The target was corrinoid adenosyltransferase from Bacteroidota.

Target sequence: MKIYTKTGDTGKTSLLGGRRVFKSDLRIEAYGTVDELNSFIGLLRDQEVNAKRGDLLKEVQDRLFTIGATLATEPGKENVKRPDLHEEDLELLEKEIDAMESSLPALRHFILPGGHQVVSFCHIARTICRRTERCVIDLMQVEHVDEIIVKYLNRLSDYLFVLGRLIAQELGVEEVTWKPRM

Starting minibinder sequence: MSEKEQVRQKVAELLEFRGLDYDADDVYRFHQEHGGSVDELASQVESHGIRDFLELIVREYVREQRRRRQ

Here is the predicted structure of the unmutated complex.
Amino acid sequence: MKIYTKTGDTGKTSLLGGRRVFKSDLRIEAYGTVDELNSFIGLLRDQEVNAKRGDLLKEVQDRLFTIGATLATEPGKENVKRPDLHEEDLELLEKEIDAMESSLPALRHFILPGGHQVVSFCHIARTICRRTERCVIDLMQVEHVDEIIVKYLNRLSDYLFVLGRLIAQELGVEEVTWKPRM
Amino acid sequence: MSEKEQVRQKVAELLEFRGLDYDADDVYRFHQEHGGSVDELASQVESHGIRDFLELIVREYVREQRRRRQ
């Protein structure tokens, strides 16, 4: 008779894409990456060109702090897993995206990120935001996370893309388009 | 699945994620009608920049539809 041994399933692990992982590792990666993102939003907020939008960037940091605190909390703790994050937070980002794009020319080709250091910071923040979104989606595969968190991170990456375009325009820096060599 | 169909599917997924009740084919044609290249999108369907560009295309379409309703 073979003695069956458990492979570490004490409720602290789960399968992600056929590989067994610790849920705490996924949680730490998710909120750690939110912290990284928030630090870069802070860097953007410190830039002189962004002074006129400092209140909005500070609001984004407030929302990211709330998200990070939510992600750091184990499910099943009393009343802690539902974030103080609402559809109005998404709508604020959408309104700001529309306002910025109203003053930007149409874009018909891909762009090469960069052209000025602050524009580059913005695109770095955008890619960190997308990585954060993926980390949260991975966590969602193994424990409950409110969908609004993913929606917020998704919309924030859109905001950062458009902000990079706006900053380039405000600084008088030409965007470089990219066309495939066909 | 063809590269053009993959682009259309990505647009459909974006619309669904945002809870937008629009036809991906109409977004696709709108881009084409306004000077965009569907072939360029298809050739870059696996590129790192595709999501940002498709999000922009969807936003342009949505804004135009809202404008026409007024």

Every structure and outcome described here was a computed prediction, not a measurement.

## Candidate 1: E40->D and G49->F

The binder's E40, in helix 3, hydrogen-bonded to target H109 and lay against F110 and P180, while its G49, in helix 4, grazed F110. Together, E40->D and G49->F were predicted to render the binder far less potent than the starting design, which remained the current lead. No reliable binding pose emerged. A shorter acid may have fallen short of H109, or the new ring may have crowded F110.

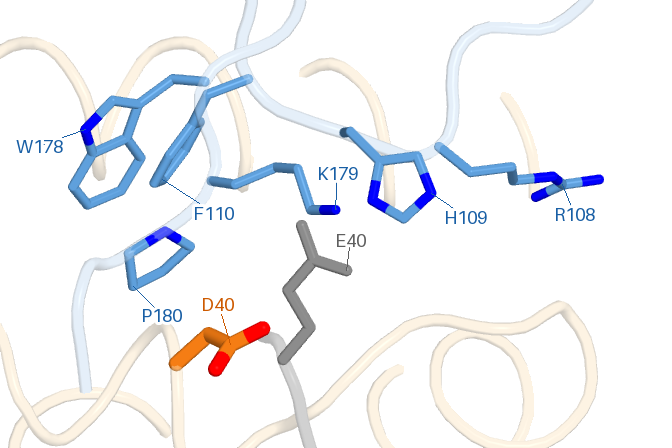
E40->D near target H109, F110 and P180, with the old side chain gray, the new one orange and target residues blue. The close-ups each come from a single predicted structure, whose polar contacts are dashed; the text follows the consensus of the predictions, so the two can differ.

## Candidate 2: Q44->G

Q44->G removed a helix 3 side chain that rested on target F110, W178 and P180. Predicted engagement intensified, and this candidate became the current lead. Glycine only brushed F110 and W178, but binder E40 now packed against H109 and binder S43 against P180, while binder F17 lost target V150. Removing bulk probably let helix 3 settle closer to the target's loops.

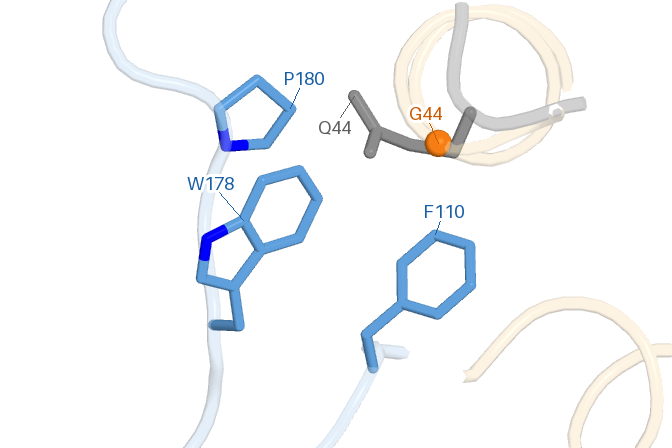
Q44->G beside target F110, W178 and P180.

## Candidate 3: D52->R

D52, in binder helix 4, formed salt bridges with target R126 and R130, touched F161 and lay near D158. For D52->R, binding was expected to be far weaker than the current lead's. The binder could not be placed with confidence, plausibly because a positive charge now faced the target's arginines.

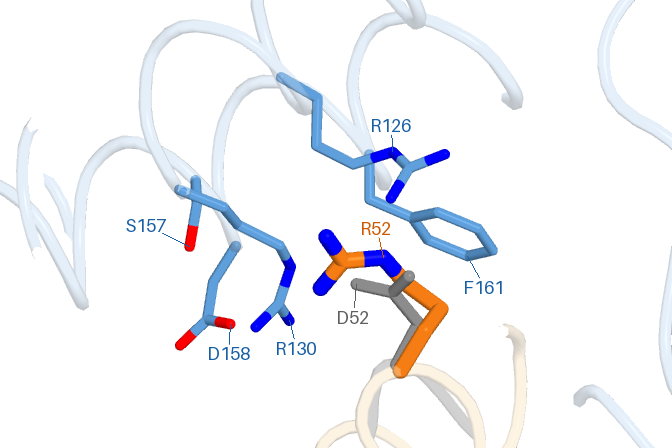
D52->R among target R126, R130, D158 and F161.

## Candidate 4: D52->L

D52->L put an uncharged side chain in place of the same aspartate, the partner of target R126 and R130. As modelled, the binder bound far less avidly, and D52 stayed. Again there was no dependable pose. Since a neutral residue also failed, the salt bridges themselves appeared to matter.

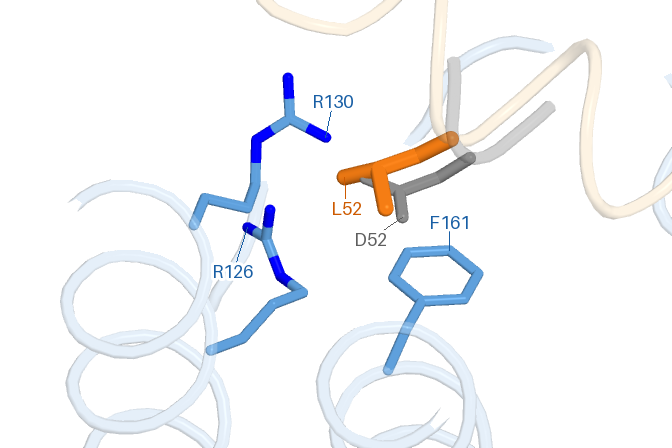
D52->L with target R126, R130 and F161.

## Candidate 5: G35->Q and F53->M

G35->Q changed a binder loop residue that skimmed target R108, and F53->M replaced a helix 4 ring lying along target L107, R108, H109 and F110. The prediction was weakened binding, and neither mutation was kept. Q35 still only skimmed R108 and M53 retained the ring's partners, although binder R63 stopped packing against target D98. Flexible methionine may have fitted the loop less snugly, but its effect was not isolated.

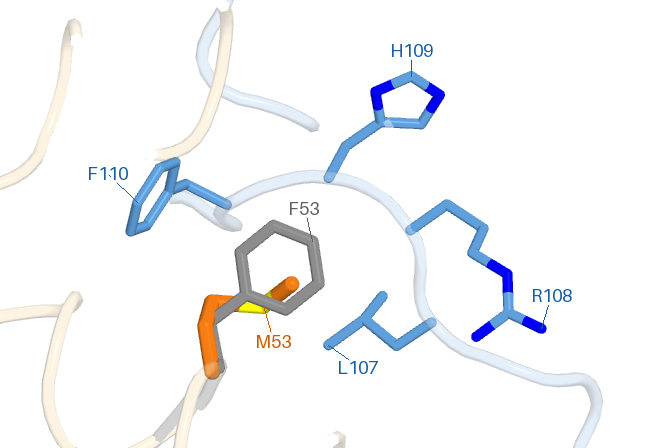
F53->M against target L107 to F110.

## Candidate 6: E40->W and G49->W

Binder E40 hydrogen-bonded to target H109 and leaned on F110, which binder G49 scarcely reached. E40->W with G49->W was predicted to leave the binder much less potent than the current lead. No convincing complex formed, suggesting too little room near F110 for one or both tryptophans.

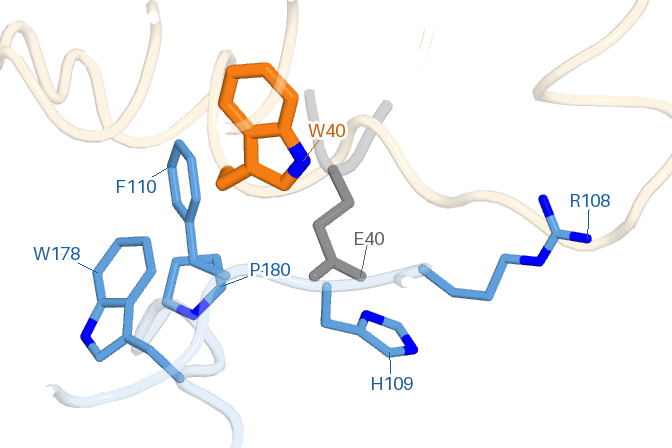
E40->W near target H109, F110, W178 and P180.

## Candidate 7: E40->Y

E40->Y alone replaced the glutamate that met target H109 and F110. Modelled engagement faded sharply, and the current lead stood. Yet Y40 packed against H109, F110, W178 and P180 and hydrogen-bonded to the backbone of F110 and W178. These contacts did not explain the drop, though losing the hydrogen bond to H109 may have contributed.

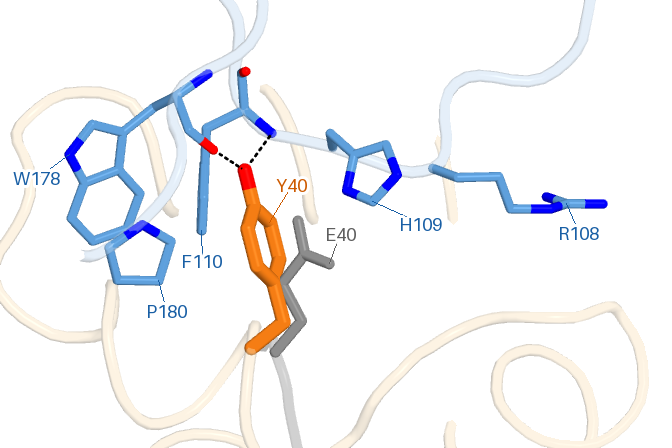
E40->Y with target H109, F110, W178 and P180.

## Candidate 8: F53->R

F53->R exchanged the binder ring covering target L107 to F110 for a charged chain. Expected binding was far weaker than the current lead's, and no pose could be trusted. Arginine probably sacrificed nonpolar packing while bringing a like charge toward target R108.

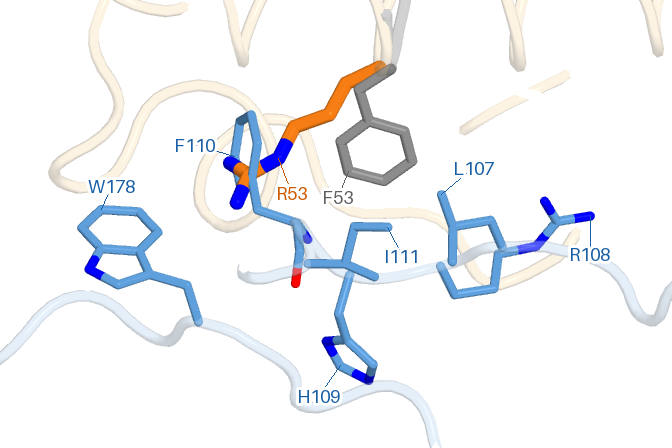
F53->R, laid onto the earlier design's pose, near target L107 to I111 and W178.

## Candidate 9: E55->A

E55, in binder helix 4, sat close to another acid, target D158. With E55->A, the binder was predicted to bind more avidly, and the mutation joined Q44->G in the current lead. Alanine made only glancing contact with D158. Binder L56 gained target F161 and V162, and binder R59 hydrogen-bonded to the backbone of target E94, though some packing on target R155 and D98 was lost. Relief of charge repulsion was the likely benefit.

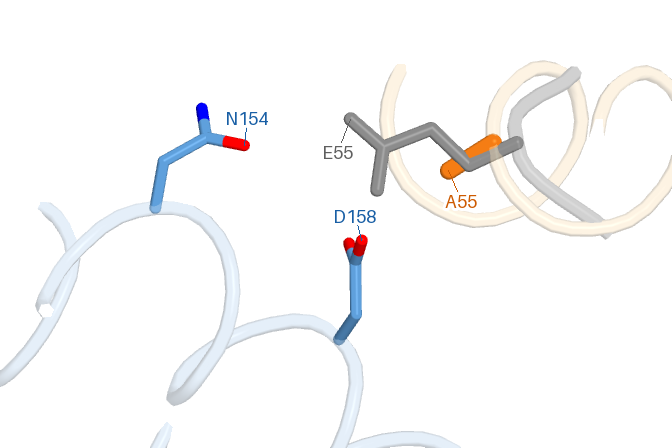
E55->A opposite target N154 and D158.

## Candidate 10: G36->E and S43->Y

G36->E altered a binder loop residue at the fringe of target R108, and S43->Y enlarged a helix 3 residue resting on target P180. The computed verdict was greatly weakened binding, so both were dropped. Without a reliable pose, the cause stayed uncertain: the loop may have needed glycine's flexibility, or tyrosine may have been too large.

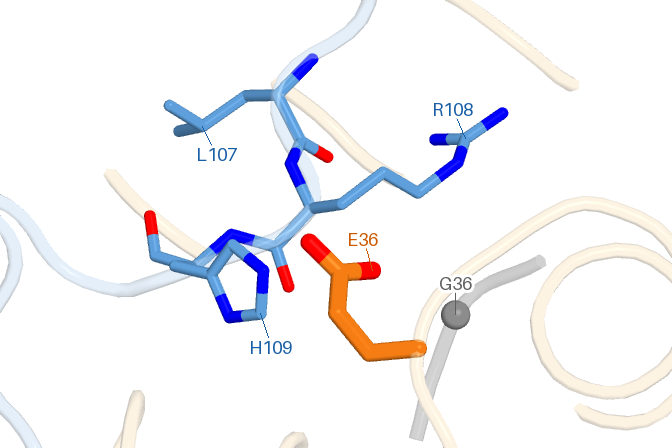
G36->E, superimposed on the earlier design's pose, near target L107, R108 and H109.

## Candidate 11: E40->H and S43->A

In helix 3, E40 contacted target H109 and F110, and S43 contacted P180. E40->H with S43->A was predicted to make the binder more potent, and both entered the current lead. H40 packed against H109, F110 and W178, trading the hydrogen bond to H109 for one to the F110 backbone, while A43 touched W178 and P180. Binder R59 left target E94 for a salt bridge with D158, and binder L56 lost F161 and V162.

Small, helix-favoring alanine may have suited this nonpolar patch. Tyrosine at position 40 had fared badly with contacts much like histidine's, so those contacts alone were unlikely to explain the gain.

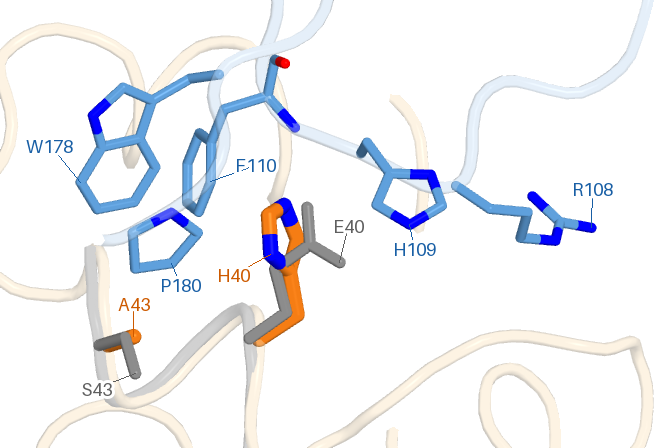
E40->H and S43->A beside target H109, F110, W178 and P180.

## Candidate 12: H40->E and L56->S

H40->E restored glutamate where histidine had met target H109, F110 and W178, and L56->S shortened a helix 4 residue touching target L107. Predicted engagement strengthened, and both mutations were carried forward. E40 regained its hydrogen bond to H109 and packed against H109, F110 and P180, while S56 still reached L107. The restored bond may have helped, but the two effects could not be separated.

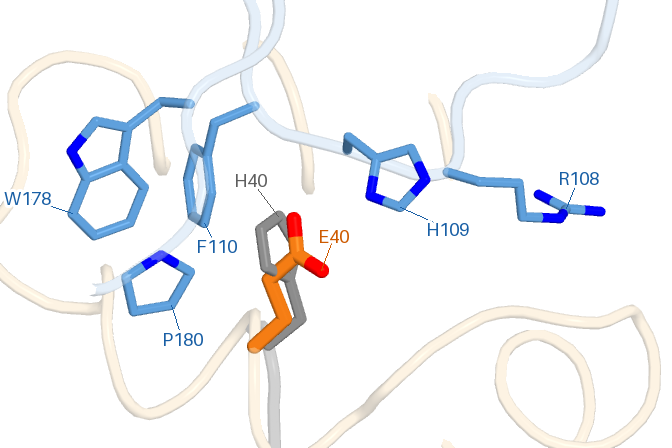
H40->E near target H109, F110, W178 and P180.

## Candidate 13: E40->N and F53->V

Binder E40 and F53 shared one target loop, E40 bonding to H109 and F53 spanning L107 to F110. For E40->N with F53->V, binding was expected to be weaker than the current lead's, and neither was retained. N40 touched only F110, and V53 only L107 and F110. Both shorter side chains had lost H109, a plausible cause that new packing between binder H31 and target R108 apparently did not offset.

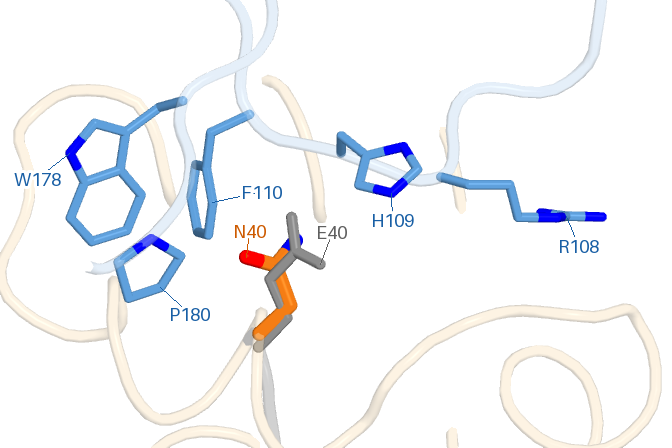
E40->N with target H109, F110 and P180.

## Candidate 14: G44->F and S56->R

Binder G44 lay just within reach of target F110 and W178, and binder S56 rested on L107. With G44->F and S56->R, the modelled binder bound much less avidly than the current lead. It found no credible pose. Phenylalanine may have blocked the close approach that glycine allowed, though a bulky arginine could also have interfered.

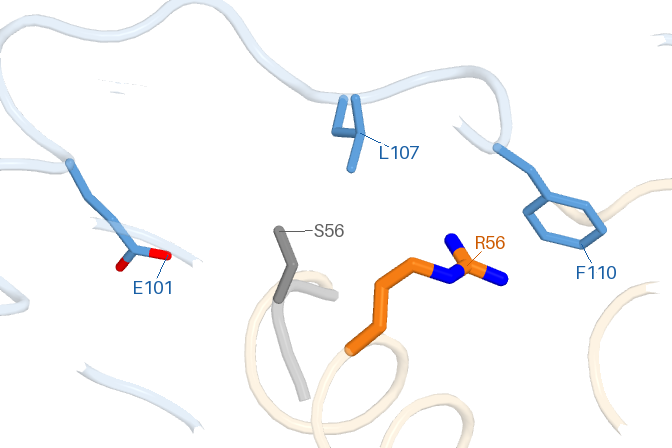
S56->R among target E101, L107 and F110.

## Candidate 15: F17->S and R59->N

F17->S removed a helix 1 ring lying against target K151 and N154. R59->N replaced a helix 4 arginine that touched target I97 and formed salt bridges with E101 and D158. Predicted binding was greatly weakened, and the current lead was unchanged. S17 made no lasting contact, while N59 met only E101, through packing and a hydrogen bond. Binder R66 replaced R63 as the partner of target D98. Lost packing, lost charge pairing or both probably accounted for the decline.

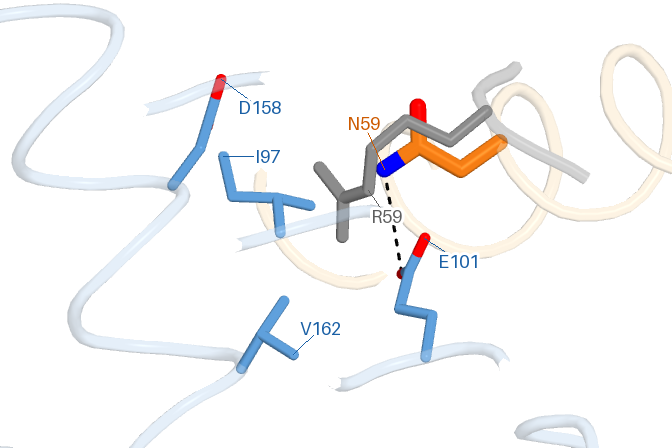
R59->N near target I97, E101 and D158.

## What the predictions favored

The best design overall was candidate 12, which carried S43->A, Q44->G, E55->A and L56->S and ranked far above the start in predicted binding.

Final sequence: MSEKEQVRQKVAELLEFRGLDYDADDVYRFHQEHGGSVDELAAGVESHGIRDFLASIVREYVREQRRRRQ

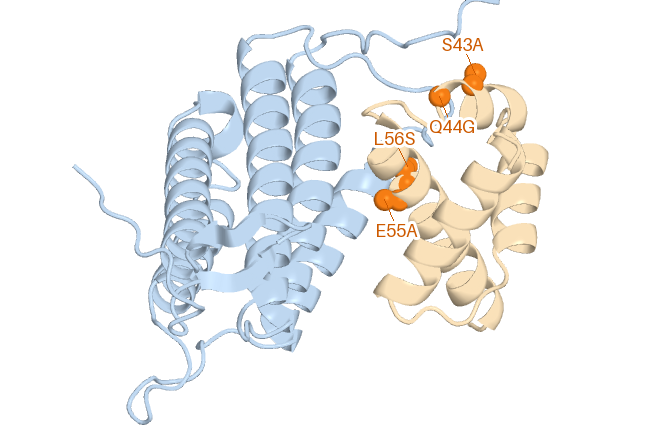
The final complex, with the target pale blue, the binder pale orange and side chains that differ from the start as orange spheres.

Binder helix 4 carried much of the interface. The predictions favored an acid at position 52, facing target R126, and phenylalanine at 53, across target L107 to F110. They also favored keeping binder F17 against target K151 and N154 and binder R59 between target E101 and D158, although these were tested only together. Binder R18, R51, E60 and R63 supplied further salt bridges but were never varied.

On helix 3, the preferred arrangement was glutamate at 40, bonded to target H109, with histidine also tolerated, and small residues at 43 and 44 near target W178 and P180. Alanine suited position 55, and serine sufficed at 56. The features to avoid were an acid at 55 beside target D158, loss of the acid at 52, arginine at 53, tyrosine at 40 and, judging from paired mutations only, large rings at 43, 44 or 49.